Interviewer: The target is a Nif11 domain-containing protein from Prochlorococcus, possibly just one domain of it: MANQLGQFIRKSKSDASLKAQLKSNCADVVAIAKAHGFVITEEDLNDFEESSKAFIDRTIKSIGMGDPEETMKRYQVYNLVLSAWIRQKTKPIQL

The starting binder is this nanobody: DVQLVESGGGVVQPGGSLRLSCVASGYSVSSLDMGWYRQAPGKEREKVAHIYRVGNTNYADSAKGRFTISRDESKNTVYLQMNSLRPEDTAAYYCRAYHPFLFSRYWGQGTLVTVSS

Computed backbone of the complex, before any changes:
């Protein structure tokens, strides 16, 4: 049985409104999840981020070849929740 | 908000060497998957070399043993060292970056390499 984070991730793949919210530069992932009826914590998101990065890195290290974007599409690791969470936590390097 | 600026192209004789540079802004080069592509006149753009965030590299067969991709985090730059250049290496060379966790992609504007007598 999927946890609330897993259910939220699955919804984010098919719900146009949720996709748009998660693509926003100012997205607050916990607040967005709550608005859609999911109770998830920053700890849940940090654990998800850590496991997702580890999975991506292992995949690239063991079988990654050629174009990184094509490799990631083949292994279906794209996830709006992951990208929104990372964006929320980080600032780009400024010149 | 990410820019890639290539440099180091030019005209060289067969057997010569060039080092291409790609200076990135917006993210550390150690957080990106990066690579070099080239496009010769009348041909499709083709992969030359990649360096992944985790450090492993991959080369096209045409580049193996002659080209080396590397990065320098202190200068936020990725290099392509090209040795033993041949006329068939003549092309526009493009830097590409991919953020593996944000799923965003970037291209540079290109730098021209001409290998000619």

Numbering runs sequentially along each chain, without an antibody scheme. How does the binder sit?

Designer: The structures are models, and every effect on binding is predicted from them rather than measured. In CDR3, Y98 and P100 through F103 cover a largely helical target surface that includes I56, P68, M72 and I86. The binder's R96 forms salt bridges with target D67 and E69, and its R105 with E69. In CDR2, H50 and Y52 hydrogen-bond to the backbone of the target loop around G66, while R53 pairs with target D57.

Interviewer: Each variant is compared with the template, the best design so far. Binder Y98 lies against target P68, E69 and M72. Is Y98F enhancing, neutral or detrimental?

Designer: Enhancing, by prediction, so it enters the template. F98 keeps the same neighbours, and the backbones of binder F101 and L102 gain hydrogen bonds to target S83. The ring seems to be what this patch uses, and the hydroxyl may be costly to bury.

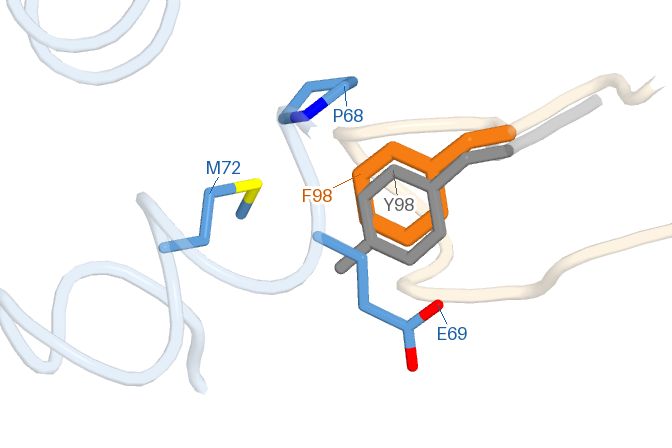
Y98F beside target P68, E69 and M72, with the old side chain gray, the new one orange and target residues blue. Only one of the repeated predictions is pictured each time, with dashes for its possible hydrogen bonds; the description keeps to bonds found in a majority of the models.

Interviewer: Binder R53 has that salt bridge to target D57. After R53Y, how well does it bind?

Designer: Probably far less well. The model finds no dependable placement for this variant. Tyrosine cannot supply a positive charge, which suggests the pairing with D57 matters.

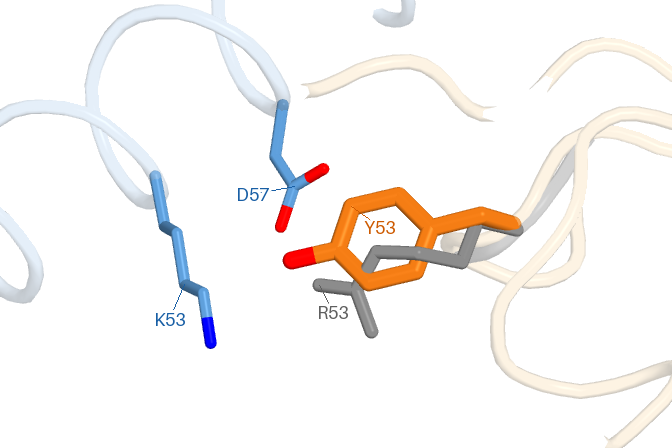
R53Y laid onto the template's pose, near target K53 and D57.

Interviewer: Binder G26 in CDR1 has no steady contact, and V54 in CDR2 rests on target D57. Do G26L and V54Q together improve binding?

Designer: Yes, predicted binding goes up, and both are carried forward. L26 reaches P92 in the target's C-terminal loop, while Q54 only grazes D57. Leucine against proline plausibly adds nonpolar contact, but neither mutation is tested alone, so the credit can't be assigned.

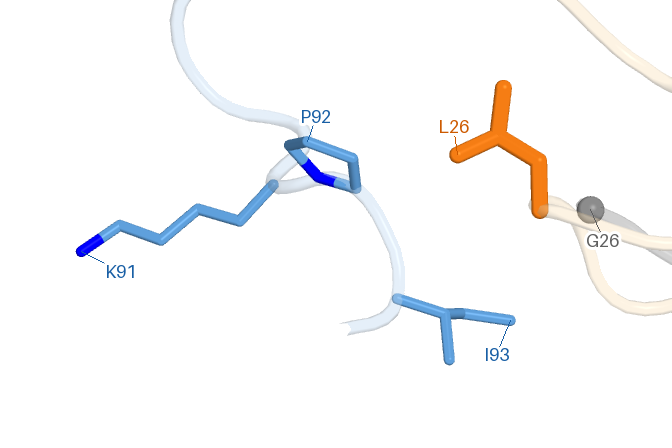
G26L beside target K91, P92 and I93.

Interviewer: Binder D33 in CDR1 touches target P68. Say whether D33N raises binding.

Designer: It doesn't; it lowers it in the prediction. N33 still touches P68, but binder Y52 loses its contact with target M65 and shifts a backbone hydrogen bond to G64. The acid may help arrange neighbouring binder residues, a job the neutral amide does less well.

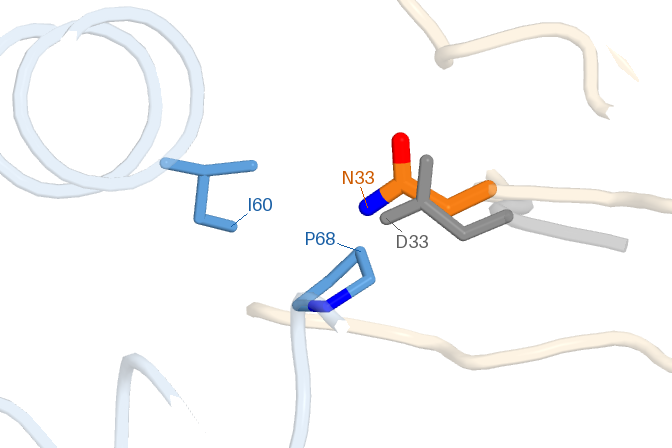
D33N near target I60 and P68.

Interviewer: Binder F98 now covers target P68, E69 and M72. F98T: good idea or bad idea for binding?

Designer: Bad idea; expected binding drops sharply, and no convincing complex emerges. Threonine is short and partly polar, so it probably cannot fill the space the ring occupies.

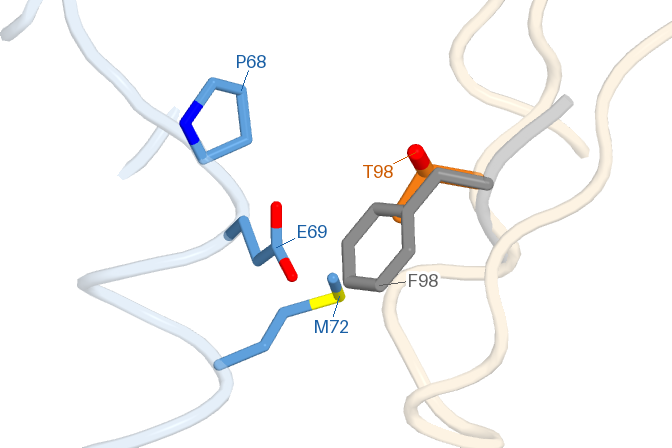
F98T beside target P68, E69 and M72.

Interviewer: Binder Y27 in CDR1 leans on target T90. How would you classify Y27F?

Designer: Neutral, as computed, so the template keeps tyrosine. F27 leans on T90 too, and binder Q54 picks up a hydrogen bond to target D57 with no clear benefit. The hydroxyl at 27 appears to matter little.

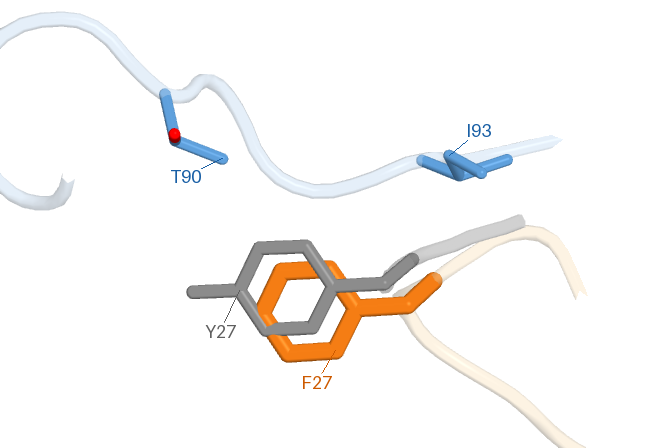
Y27F near target T90 and I93.

Interviewer: Binder F101 sits among target K53, I56, D57 and I86, with its backbone bonded to S83. How well does it bind after F101I?

Designer: Probably much worse, and the model cannot settle on a pose. Isoleucine is also hydrophobic, so the likely problem is losing the ring's size and flat shape.

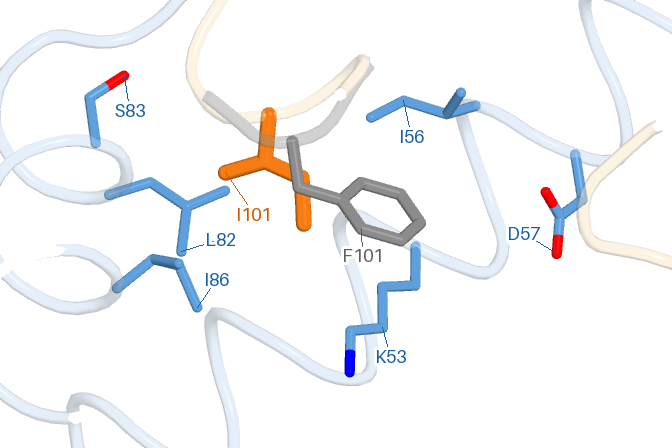
F101I among target K53, I56, D57, L82, S83 and I86.

Interviewer: Binder Y52 touches target M65 and P68 and hydrogen-bonds to the backbone of M65 and G66. Does Y52R make it bind better?

Designer: Yes, predicted binding rises a great deal, and R52 joins the template. It lies along target I60 and I63 and bonds to the backbone of G64 and G66. The binder's framework K47 now engages the same loop, touching M65 and bonding to the M65 and G66 backbone. Arginine probably suits this spot because its long stem can cover nonpolar side chains while its tip donates hydrogen bonds to exposed carbonyls.

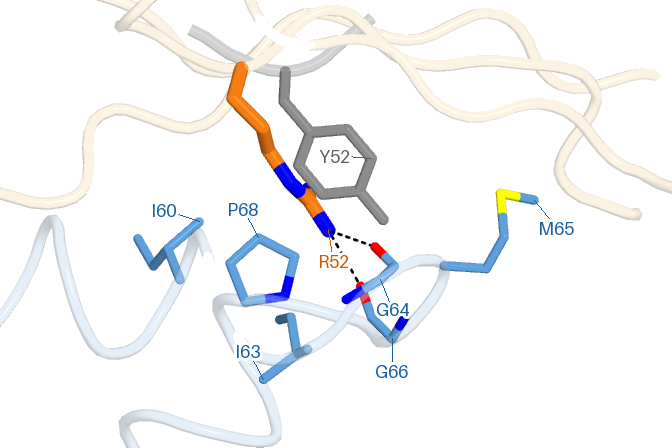
Y52R beside target I60, I63, G64, M65, G66 and P68.

Interviewer: Binder F98 still covers target P68, E69 and M72, and L102 contacts target S83, I86 and R87. Say whether F98L with L102S raises binding.

Designer: It doesn't; the prediction falls steeply, with no trustworthy pose. One mutation removes a ring and the other replaces a hydrophobic side chain with a small polar one. Either could be responsible, or both.

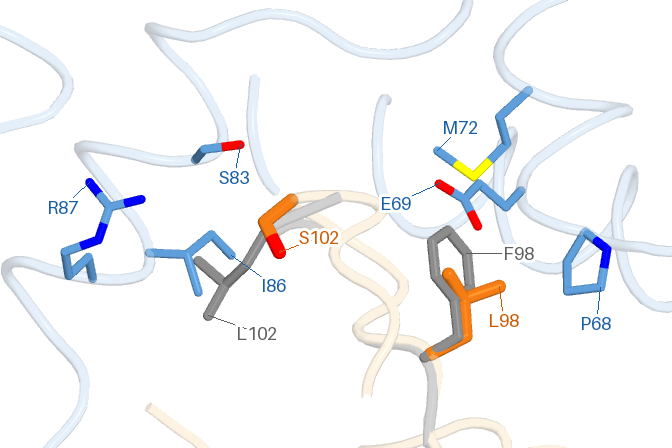
F98L and L102S laid onto the template's pose, near target P68, E69, M72, S83, I86 and R87.

Interviewer: Binder N58 in CDR2 rests against target G64 and M65. Is N58T a good idea?

Designer: A bad one; modelled binding drops a long way. T58 keeps M65 but loses G64, and binder H50 loses M65 as well. A branch close to the backbone may fit this loop poorly, though the contacts hardly explain so large a fall.

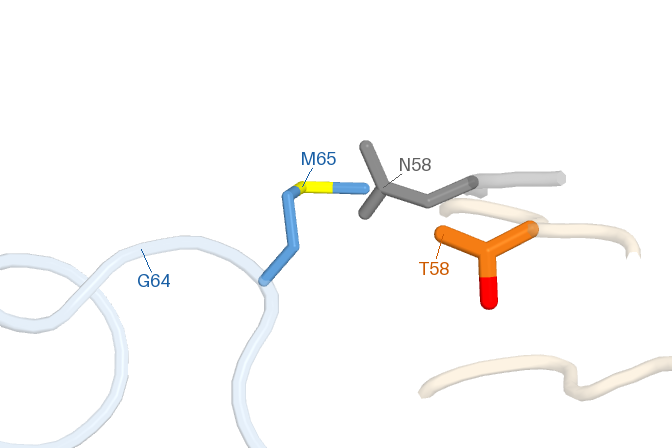
N58T beside target G64 and M65.

Interviewer: Take N58 again, at target G64 and M65, plus binder F103, which contacts target E69, M72, K73 and Y78. Classify N58R with F103D.

Designer: Strongly detrimental in the prediction, and the binder has no reliable placement. Arginine might crowd the loop, and aspartate would put a negative charge near E69 where a ring belongs. This variant can't separate those effects.

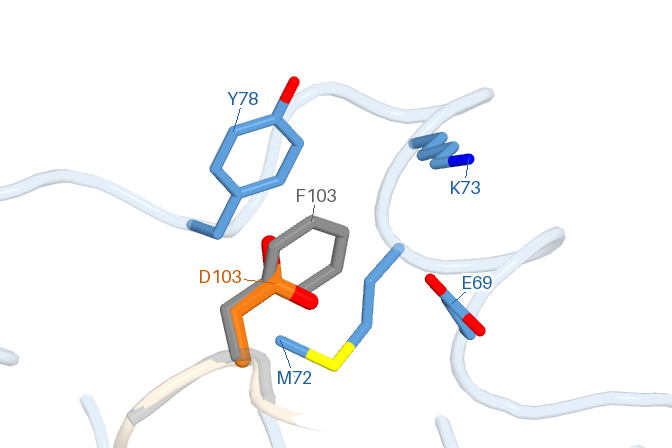
F103D laid onto the template's pose, near target E69, M72, K73 and Y78.

Interviewer: Binder D33 now only brushes target I60 and P68. What is binding like after D33I?

Designer: Probably far weaker, with no credible pose. Such light contact doesn't explain that. Since asparagine also loses ground, I infer a supporting role for the acid, perhaps in positioning nearby side chains.

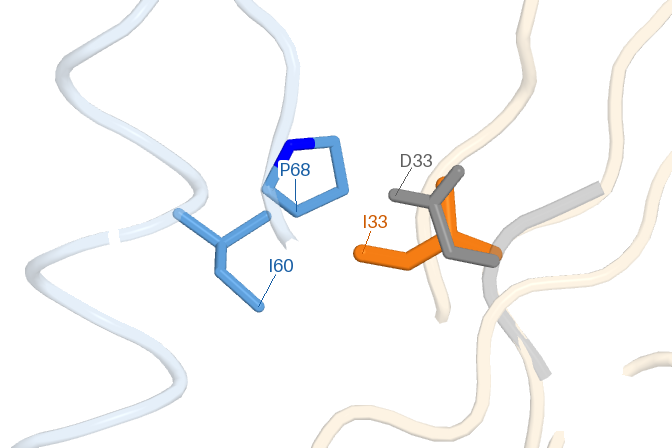
D33I laid onto the template's pose, near target I60 and P68.

Interviewer: Binder R52 lies on target I60 and I63 and bonds to the G64 and G66 backbone. Does R52K help?

Designer: No, it is predicted to bind much worse. K52 touches target I60 and K61, but the I63 contact and the backbone bonds are gone. Positive charge alone seems insufficient; arginine's broad guanidinium group can bridge carbonyls that lysine's amine apparently misses.

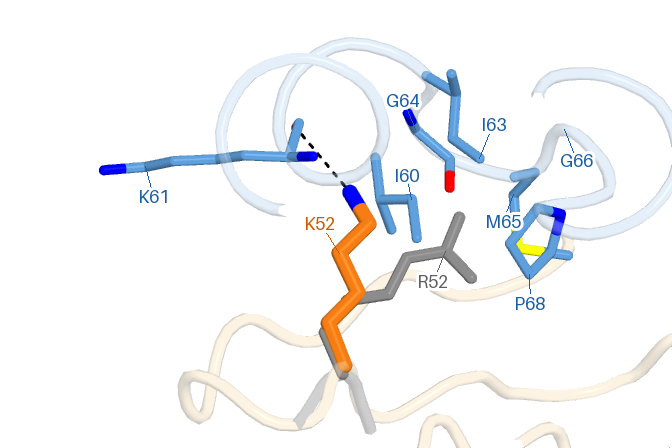
R52K near target I60, K61, I63, the G64 to G66 loop and P68.

Interviewer: Back to binder F103, against target E69, M72, K73 and Y78. Say whether F103A alone raises binding.

Designer: It doesn't; it lowers expected binding greatly, and the pose becomes uncertain. A methyl group would leave most of that surface uncovered, so the bulk here seems necessary.

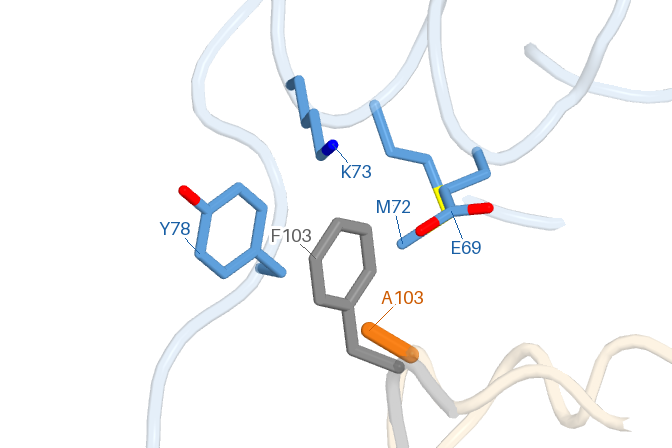
F103A laid onto the template's pose, near target E69, M72, K73 and Y78.

Interviewer: And R52E, replacing the binder arginine that spans target I60, I63, G64 and G66: good idea or bad?

Designer: Bad idea; computed binding falls heavily. E52 touches only target P68, and binder K47 and H50 both lose M65. A carboxylate cannot donate hydrogen bonds to carbonyls, which likely loosens the hold on the loop.

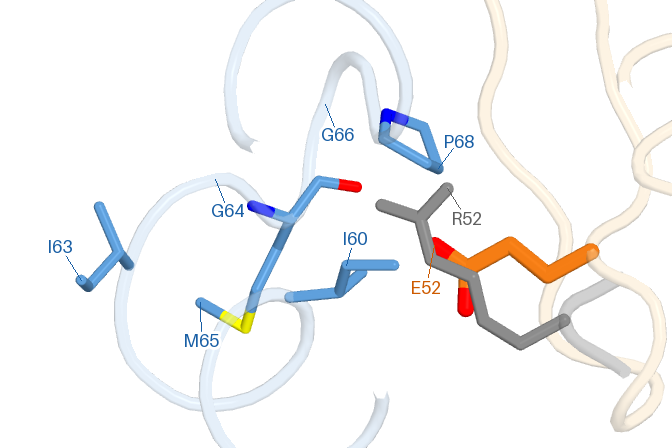
R52E near target I60, I63, the G64 to G66 loop and P68.

Interviewer: With R52 in the template, binder F101 contacts target K53, I56 and I86 and bonds through its backbone to S83. How do you classify F101I in this setting?

Designer: Again predicted to be highly detrimental. This time there is a pose to inspect: I101 touches target K53, L82 and I86, but loses I56 and the S83 bond. Binder P100 picks up I56, apparently without compensating. The ring seems better able to span the two helices.

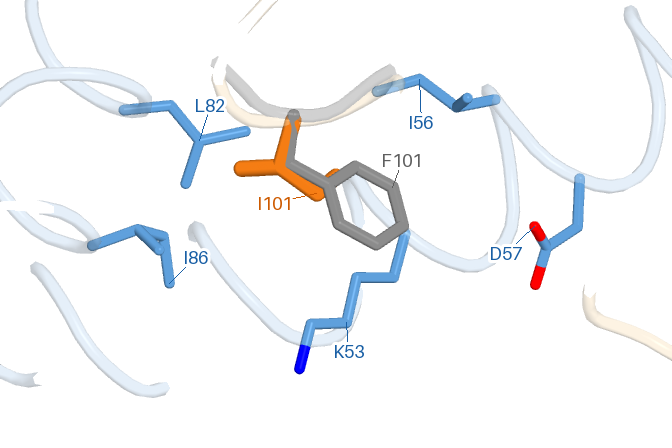
F101I among target K53, I56, D57, L82 and I86.

Interviewer: How well does it bind after F103L, at the binder ring that meets target E69, M72, K73 and Y78?

Designer: Probably far less well. L103 keeps M72 and Y78 but no longer reaches E69 or K73. Together with the alanine result, that suggests the site needs a ring's breadth as well as hydrophobicity.

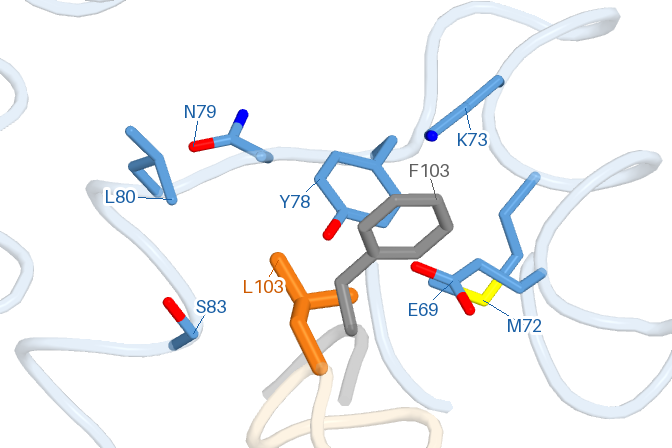
F103L near target E69, M72, K73, Y78, N79, L80 and S83.

Interviewer: Does F101T improve on the binder phenylalanine, with its contacts to target K53, I56, S83 and I86?

Designer: No, predicted binding is much worse. Like isoleucine, threonine touches K53, L82 and I86 and gives up I56 and the S83 bond. Polar or not, a smaller branched side chain seems to underfill the site.

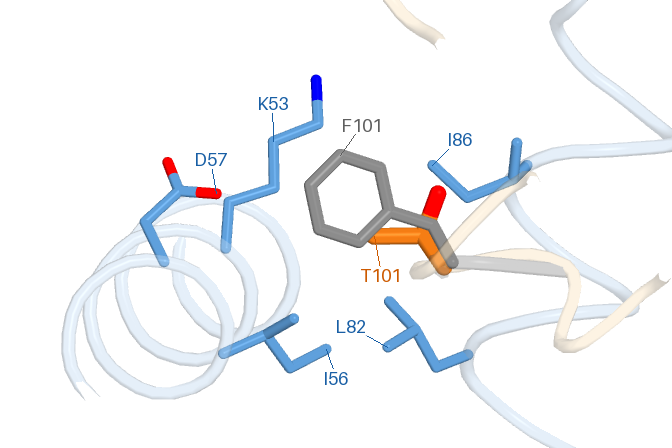
F101T among target K53, I56, D57, L82 and I86.

Interviewer: Binder P100 rests on target I60. Say whether P100F raises binding.

Designer: It doesn't; it lowers it sharply in the model. F100 touches more of the target, namely I56, I60, P68 and M72. However, binder K47 loses its bond to target G66, and R105 no longer lies against E69. Proline may hold CDR3 in shape, or the ring may wedge the partners apart.

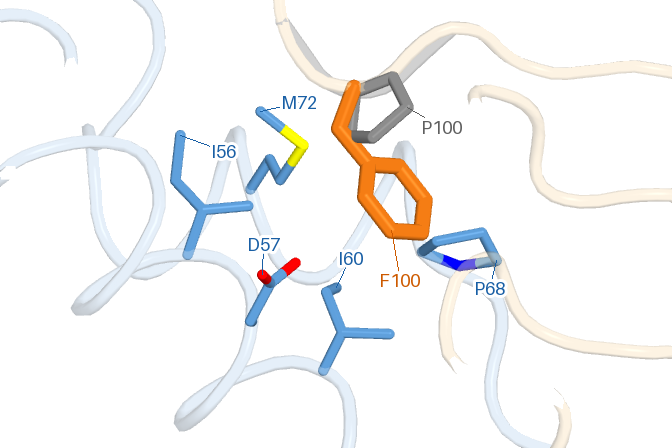
P100F among target I56, D57, I60, P68 and M72.

Interviewer: Which design comes out best overall?

Designer: The template carrying G26L, Y52R, V54Q and Y98F. It has a confidently modelled interface and is predicted to bind far better than the start: DVQLVESGGGVVQPGGSLRLSCVASLYSVSSLDMGWYRQAPGKEREKVAHIRRQGNTNYADSAKGRFTISRDESKNTVYLQMNSLRPEDTAAYYCRAFHPFLFSRYWGQGTLVTVSS

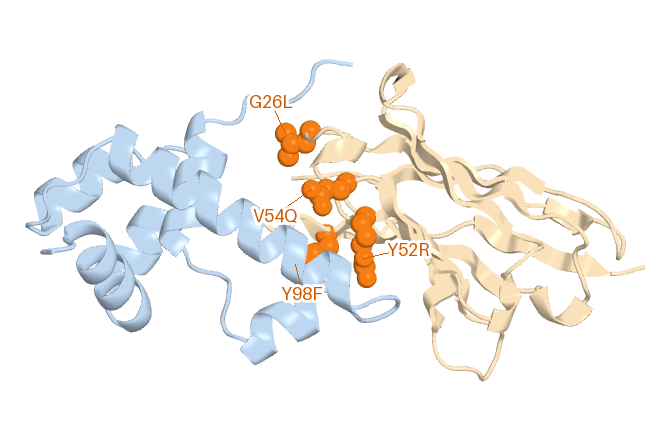
The whole final complex, with the target pale blue, the binder pale orange and side chains that differ from the start as orange spheres.

Interviewer: So what does this target want from a binder?

Designer: The predictions favor phenylalanine at binder positions 98, 101 and 103. F98 covers target P68 and M72, F101 spans I56 and I86, and F103 reaches from E69 to Y78. Proline is preferred to a ring at 100. L102 sits against target I86, though it is never changed alone.

At the target's G64 to G66 loop, they favor arginine at binder 52 for its backbone hydrogen bonds, with K47, H50 and N58 alongside. They also favor keeping R53 opposite target D57. Binder R96 and R105 complement the acidic D67 and E69 patch, but their contribution is untested. L26 and Q54 are favored as a pair, and either tyrosine or phenylalanine serves at 27.

The predictions argue against shrinking the CDR3 rings, putting lysine or an acid at 52, putting threonine at 58, or replacing D33 just because it has little contact with the target. Touching more of the target is not enough if the existing contacts suffer.